Researcher: A histidine sits on one of the target's helices, with an arginine and a leucine a turn away. The target is an HTH arsR-type domain-containing protein from the Bacteroidota/Chlorobiota group, and the design is a helical minibinder of 85 residues.

Target sequence: MTDRRHSHRREIASARATLADDGLVTDMAETFKVLSDPTRLKIVIALAQHELCTYDIAQVIGSSESVVSHQLRLLKALRLVRQRKEGKLVFTMLDDEHIDDLLRMARRHCEESEA

Starting binder: SDARFDEARRLLARQEKLDDDGRSDLLELLPDLLRIRDEGARRGGSLSPAERADVRAAEKLFDDGLDILERHNARRQRRRRAAAA

Modelled complex:
């Protein structure tokens, strides 16, 4: 019996090529793990609507400014948000449109599964 | 718990100057979280419920950030070993 698994081997090779960048997979996993935290997820969902100062974020999610400030520093370190200073206020926004797209797709998926 | 925080202090004390990746932001954040934890431990029972919640949040955030930093350090060490081979 000749080995007829060459198309199976091509499919495996194709899948392996998709995973060749192990650093990328690790970075993606870290992003999902960070976003799975309820407090951080609430923060990034709120920021998808408008940029907000730290005090306003704290009001929206019902946490102290201290907690929010430190959460934002972690999110900034992972490039999920970026910040600008205006006087003594720090405004936070999503880092780019890709984070917003990710959140929108996740929301759509969850909403459609209820239909 | 206390042992993990003591080990983290020694690790952070030995950290070198960093580049502009997210690693440098973590290295600035983690000591601040340690200060919050240390203050909470020092005050103990005199913390209000809201202050206690802040300390617990800081401890959780520290664990998350340290895990990310340790993962990044392990990646860098593997790359250095591969490049040297």
């Amino acid at each position: 019996m000749t080995d007829r698994r060459h198309s199976h081997r091509r499919e495996i090779a194709s899948a392996r090529a998709t995973l060749a960048d192990d650093g990328l997979v690790t970075d993606m996993a870290e992003t999902f793990k960070v976003l799975s935290d309820p407090t951080r997820l609430k923060i990034v969902i709120a920021l998808a609507q408008h940029e907000l100062c730290t005090y306003d974020i704290a009001q929206v999610i019902g946490s102290s400014e201290s907690v929010v400030s430190h959460q934002l520093r972690l999110l900034k370190a992972l490039r999920l948000v970026r910040q600008r200073k205006e006087g003594k206020l720090v405004f936070t926004m999503l880092d780019d449109e890709h984070i917003d797209d990710l959140l929108r797709m996740a929301r759509r998926h969850c909403e459609e599964s209820e239909a | 718990s206390d042992a993990r925080f003591d080990e983290a202090r020694r690790l952070l004390a030995r950290q070198e100057k960093l580049d502009d990746d997210g690693r440098s932001d973590l290295l600035e954040l983690l000591p601040d979280l340690l200060r919050i934890r240390d203050e909470g431990a020092r005050r103990g029972g005199s913390l209000s419920p809201a202050e206690r919640a802040d300390v617990r949040a800081a401890e959780k955030l520290f664990d998350d950030g340290l895990d990310i930093l340790e993962r990044h350090n392990a990646r860098r060490q593997r790359r250095r070993r591969a490049a040297a081979a």

How do they meet?

Modeller: The structures and effects on binding here are all computed, judged from a predicted interface rather than measured. On the binder's second helix, Leu29 lies against that histidine, His70, and the target's Arg73 and Leu74, while Asp32 pairs with the same arginine. The third helix sets Leu61 against target His70, Gln71 and Leu74. Its Lys60, Asp64, Arg71 and Arg75 form salt bridges with target Asp37, Arg40, Glu30 and Asp27, respectively.

Researcher: What does Leu29Gly/Asp54Leu/Leu61Gln/Asp64Tyr do?

Modeller: This mutant is predicted to bind worse, so the start remains the running best. It has no reliable placement on the target. The edits remove both leucines from around target His70 and Leu74, along with the aspartates that engage target Ser64 and Arg40. Any of those losses could contribute.

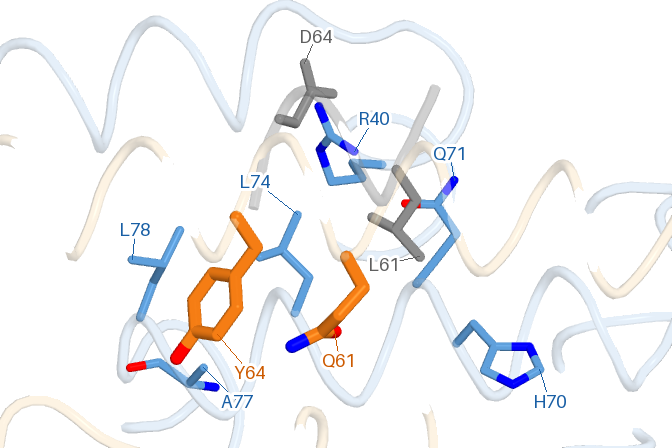
Leu61Gln/Asp64Tyr is laid onto the earlier pose near target Arg40, His70, Gln71 and Leu74, with old side chains gray, new ones orange and target residues blue. Only one of the repeated predictions is pictured each time, with dashes for its possible hydrogen bonds; a bond that most other predictions lack is treated as absent in the text.

Researcher: And Arg56Ala/Arg75Ala, on the third helix?

Modeller: Computed binding goes up, and both edits carry forward. Binder Arg56 has no persistent partner, while Arg75 touches target Gly23 and pairs with Asp27; neither alanine holds a contact. Binder Leu26 and Glu28 also lose their contacts with target Ala77 and Arg73. Alanine suits helices, but the contacts do not explain the gain.

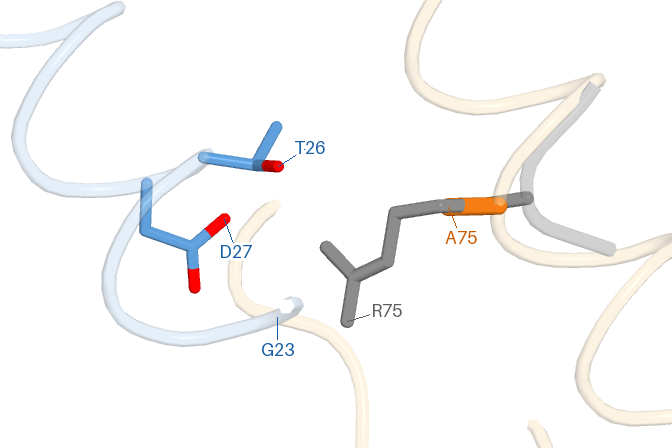
Arg75Ala is shown with target Gly23, Thr26 and Asp27.

Researcher: How does Leu29Tyr fare?

Modeller: It is predicted to bind far worse and is dropped. The leucine fits among target His70, Arg73 and Leu74, whereas the tyrosine mutant has no dependable pose. A larger, rigid ring with a polar tip probably fits that space poorly.

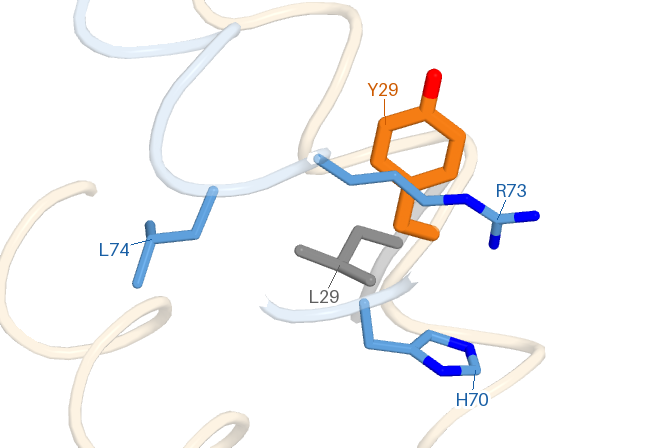
Leu29Tyr is shown among target His70, Arg73 and Leu74.

Researcher: What about Pro31Ala, in the second helix?

Modeller: The edit is predicted to be helpful and joins the running best. Neither residue keeps contact with the target. Proline lacks the backbone hydrogen that helical hydrogen bonding uses, so alanine may steady the helix that presents binder Leu29 and Asp32.

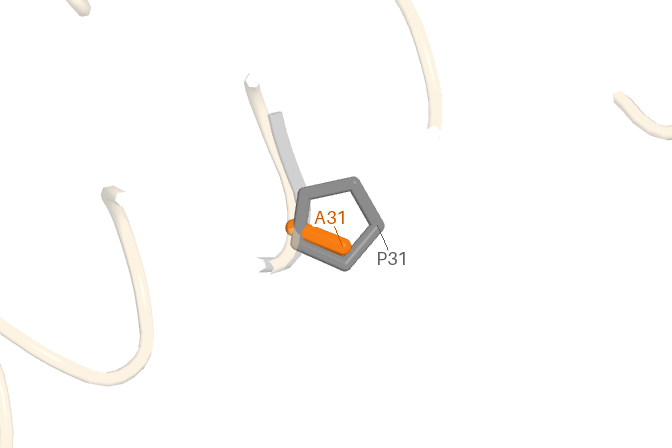
Pro31Ala is shown with no target residue near enough to draw.

Researcher: And Asn73Glu, on the binder's third helix?

Modeller: Computed binding goes up sharply, and the glutamate stays. Neither side chain engages the target itself. Elsewhere, binder Lys17 gains a salt bridge to target Asp27, and binder Arg78 a hydrogen bond to target Thr26. Binder Arg71 trades its bridge to target Glu30 for packing against Lys33. The effect seems indirect, perhaps because glutamate favors a helix more than asparagine does.

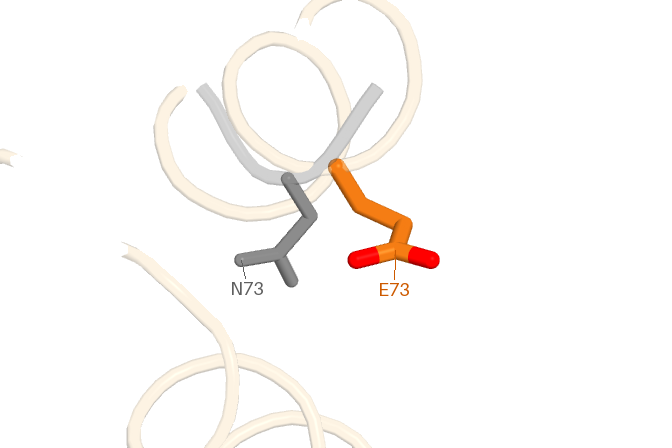
Asn73Glu is shown with the old binder laid onto the new pose and no target residue in range.

Researcher: What happens with Leu29Tyr/Asp32Arg/Asp64Gly/Arg78Lys?

Modeller: It is predicted to bind far worse and is set aside, with no trustworthy pose. Binder Asp32 and Asp64 normally pair with target Arg73 and Arg40, and the edits reverse one charge and erase the other. Binder Arg78, partner to target Asp22 and Thr26, keeps its charge as lysine. Since Leu29Tyr alone is predicted to be very harmful, the cost of the others is unknown.

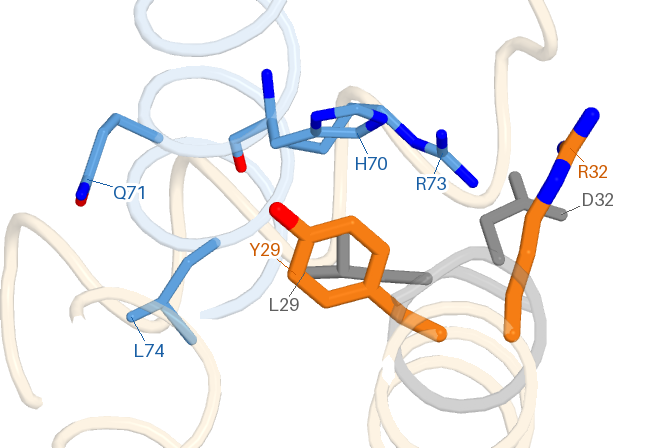
Leu29Tyr/Asp32Arg is laid onto the earlier pose beside target His70, Gln71, Arg73 and Leu74.

Researcher: And Arg4Leu/Ser46Arg, in the first helix and a loop?

Modeller: Computed binding goes down steeply, so neither edit is kept. Neither position has a lasting target contact before or after. Yet the binder shifts, its Arg71 no longer resting on target Lys33 and its Arg78 losing the hydrogen bond to target Thr26. The contacts give no cause for the shift.

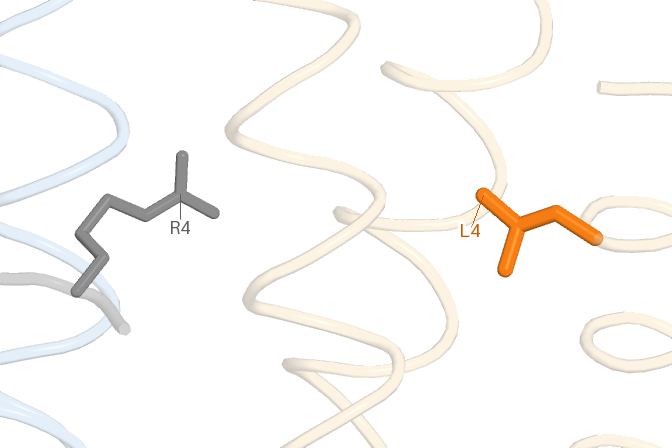
Arg4Leu is shown with the old binder laid onto the new pose and no target residue nearby.

Researcher: What does Leu29Val/Asp32Glu/Phe62Leu/Arg71Ala give?

Modeller: A mutant predicted to bind far worse, which leaves the running best unchanged. Binder Val29 reaches target Arg73 but no longer His70 or Leu74, and Glu32 touches that arginine without a salt bridge. Binder Ala71 loses target Lys33 and only grazes Thr26, while position 62 has no regular partner either way. New bridges from binder Arg23 to target Asp27 and Glu30 apparently cannot compensate, though no single edit can be blamed.

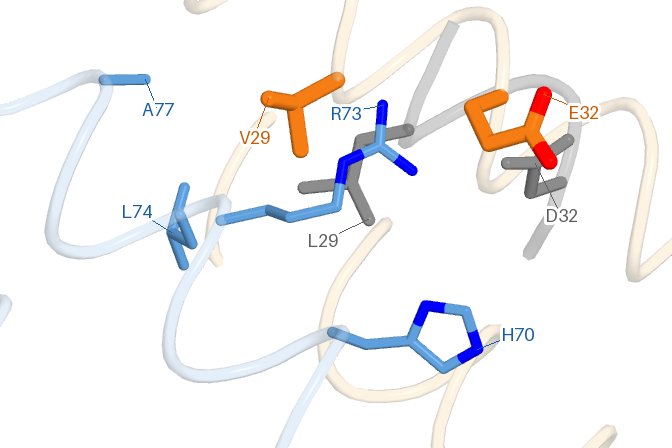
Leu29Val/Asp32Glu is shown with target His70, Arg73, Leu74 and Ala77.

Researcher: And Leu29Glu by itself?

Modeller: That is predicted to be very harmful, so leucine stays. No convincing pose emerges. Glutamate might seem a match for target Arg73, but the leucine also covers His70 and Leu74, and burying a charge there is probably costly.

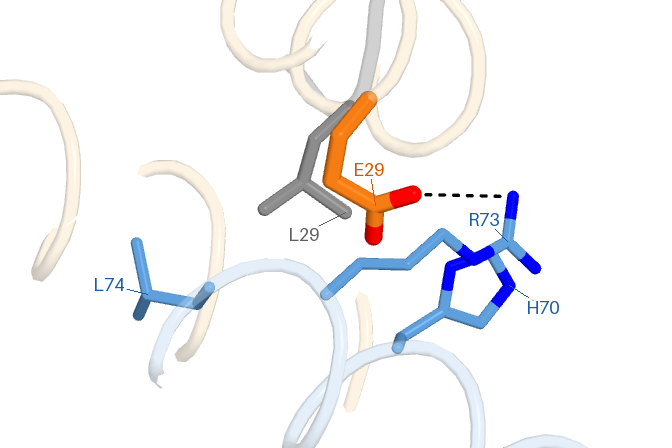
Leu29Glu is shown beside target His70, Arg73 and Leu74.

Researcher: How about Asp54Glu/Gly65Ile/Asp67Asn/Arg76Gln, all on the third helix?

Modeller: This mutant is predicted to bind better and becomes the running best. Binder Glu54 keeps the hydrogen bond to target Ser64, and Ile65 meets target Leu74 where glycine offers nothing. Binder Asn67 gives up a bridge to target Lys33, and position 76 stays unengaged. Binder Leu26 also settles against target Leu74 and Ala77, and Arg71 regains its bridge to target Glu30. Fuller nonpolar cover of Leu74 is a plausible reason, but the edits are not separated.

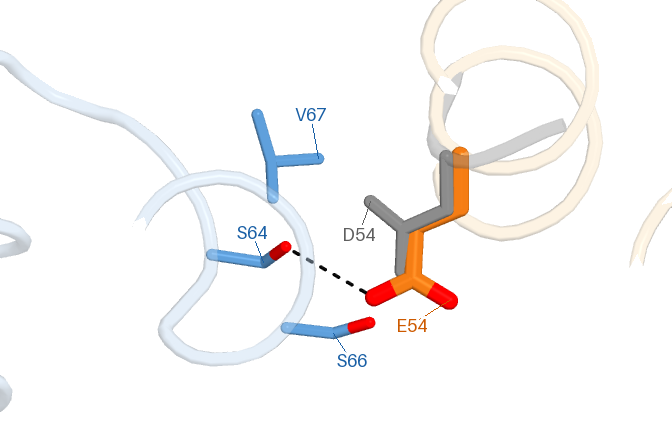
Asp54Glu is shown with target Ser64, Ser66 and Val67.

Researcher: What follows from Leu29Val/Leu33Ala/Leu61Ala/Arg71Asn?

Modeller: Computed binding goes down a long way, and the mutant is dropped. This time binder Val29 retains the leucine's partners. However, Ala33 and Ala61 only brush target His70, which both leucines lie against, and Asn71 loses target Glu30 and Lys33. Thinner packing around the histidine may account for part of the fall.

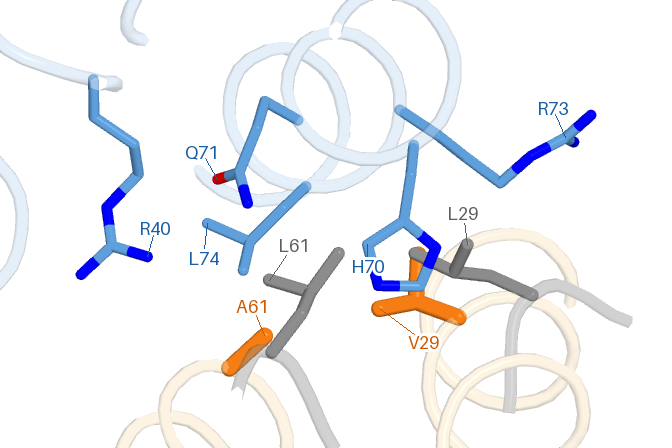
Leu29Val/Leu61Ala is shown with target Arg40, His70, Gln71, Arg73 and Leu74.

Researcher: And Arg4Leu/Ala58Ser?

Modeller: The pair is predicted to be harmless, but brings no clear gain and is not kept. Binder position 4 still has no partner, and Ser58, on the third helix, adds just a glancing touch on target His70. So Arg4Leu can be tolerated, at least in this setting.

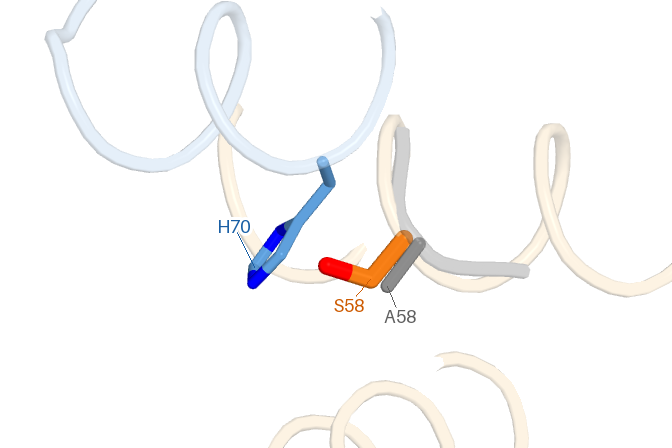
Ala58Ser is shown near target His70.

Researcher: What about Lys17Phe/Leu26Ile/Ile68Arg/Arg71Leu?

Modeller: It is predicted to bind far worse, and the running best stands. In a binder loop, Phe17 swaps the bridge to target Asp27 for contact with Leu78. Binder Ile26 keeps target Leu74 and Ala77, but Leu71 cannot pair with target Glu30. Binder Arg68 keeps target Val34, leaves Leu74 and reaches Glu30 and Lys33, bringing its charge near Arg40. Repulsion and lost salt bridges could both contribute.

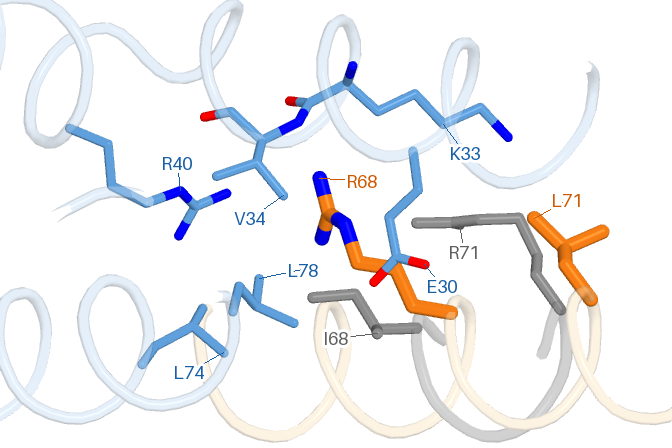
Ile68Arg/Arg71Leu is shown with target Glu30, Lys33, Val34, Arg40 and Leu74.

Researcher: And Leu27Tyr, on the second helix?

Modeller: Computed binding goes down sharply, so the edit is left out. Binder Leu27 has no regular target contact, and the mutant cannot be placed reliably, so contacts offer no explanation. Tyrosine might disturb how the binder's own helices fit together.

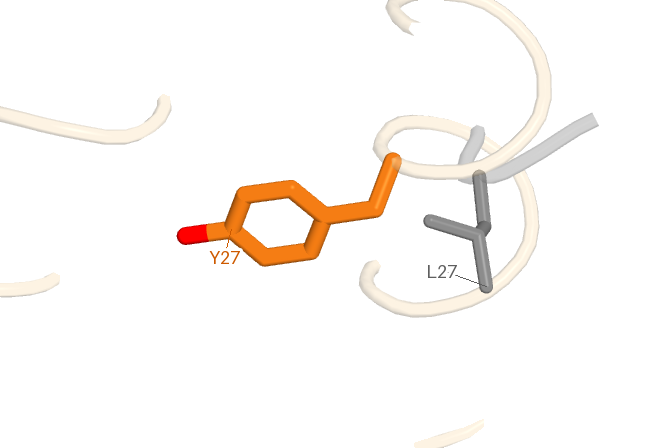
Leu27Tyr is laid onto the earlier pose, with no target residue close enough to draw.

Researcher: What does Ser46Arg do alone?

Modeller: Computed binding is about unchanged, and serine stays. Neither residue engages the target from this loop. The earlier fall with Arg4Leu/Ser46Arg may therefore depend on the combination, or on the design that carries it.

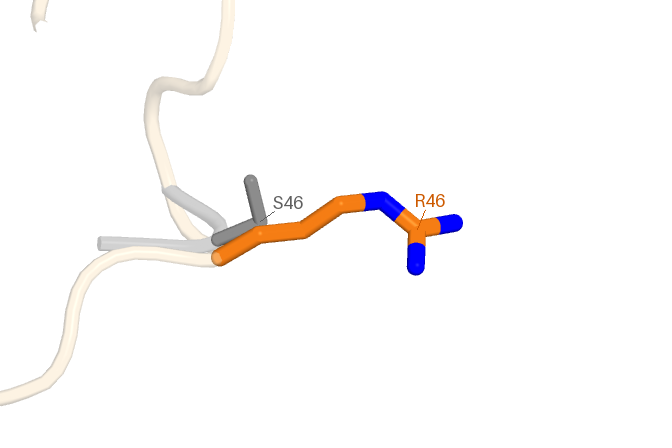
Ser46Arg is shown with no target residue in range.

Researcher: And Glu28Trp/Asp32Trp/Glu54Met/Leu61Asp?

Modeller: Together they are predicted to be very harmful, and none is kept. The pose is too uncertain to read. Binder Glu28 only skims target Arg73, but the other edits remove the bridge to that arginine and the acid bonded to target Ser64, and put a charge where leucine meets target His70 and Gln71. Each is a possible cause.

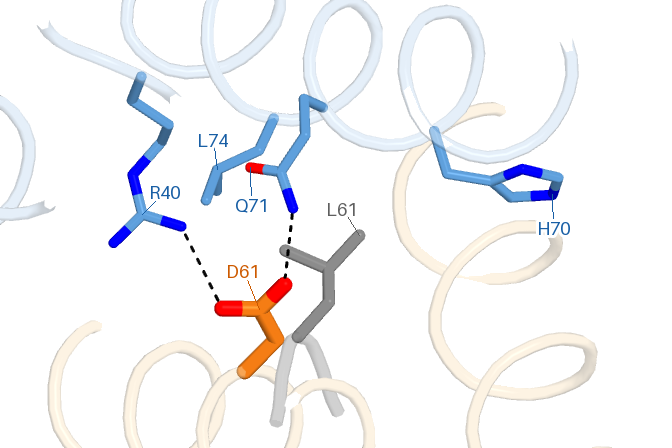
Leu61Asp is shown with target Arg40, His70, Gln71 and Leu74.

Researcher: How does Asp21Glu/Pro49Ala fare?

Modeller: It is predicted to bind about as well, and is not carried forward. Neither position holds a target contact before or after. Binder Pro49 lies at the start of the third helix, where proline is easily accommodated, which may be why this differs from Pro31Ala.

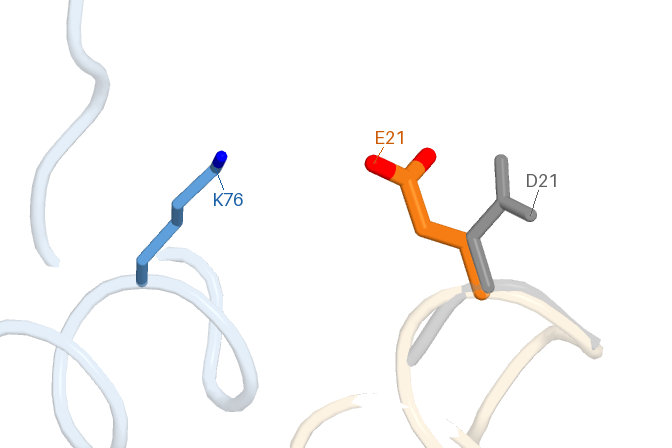
Asp21Glu is shown near target Lys76.

Researcher: Which design is best overall?

Modeller: The one carrying Pro31Ala/Asp54Glu/Arg56Ala/Gly65Ile/Asp67Asn/Asn73Glu/Arg75Ala/Arg76Gln. It is predicted to bind far better than the start, and its interface is modelled with confidence.

Final binder: SDARFDEARRLLARQEKLDDDGRSDLLELLADLLRIRDEGARRGGSLSPAERAEVAAAEKLFDDILNILERHEAAQQRRRRAAAA

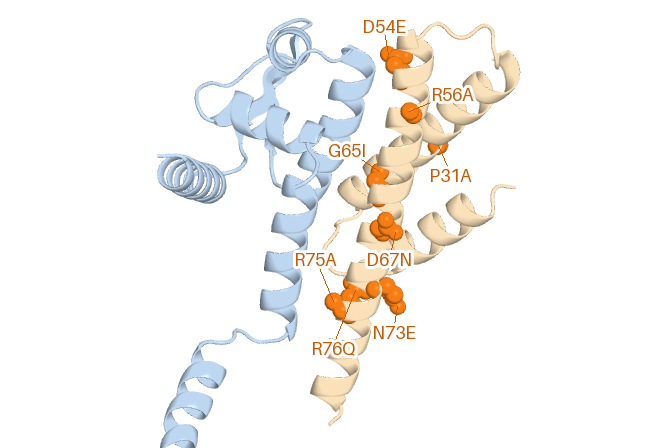
The whole final complex shows the target in pale blue, the binder in pale orange and side chains that differ from the start as orange spheres.

Researcher: So what does this target want from a binder?

Modeller: The predictions favor aliphatic side chains over target His70, Leu74 and their neighbors, supplied by binder Leu26, Leu29, Leu33, Leu61, Ile65 and Ile68. The evidence is most direct at position 29, where either tyrosine or glutamate alone sharply lowers computed binding.

Around that patch, the favored design sets acids at binder positions 32 and 64 against target Arg73 and Arg40, and a hydrogen bond acceptor at 54 against target Ser64. Basic residues at binder positions 17, 60 and 71 meet target Asp27, Asp37 and Glu30, though none of these pairings is tested alone. Away from the contacts, the predictions favor Leu27, Ala31 and Glu73 in the binder, probably to support its helices. They argue against a mid-helix proline at 31 or tyrosine at 27 and, less certainly because those edits come in groups, against shrinking the central leucines or putting charges at 61 and 68.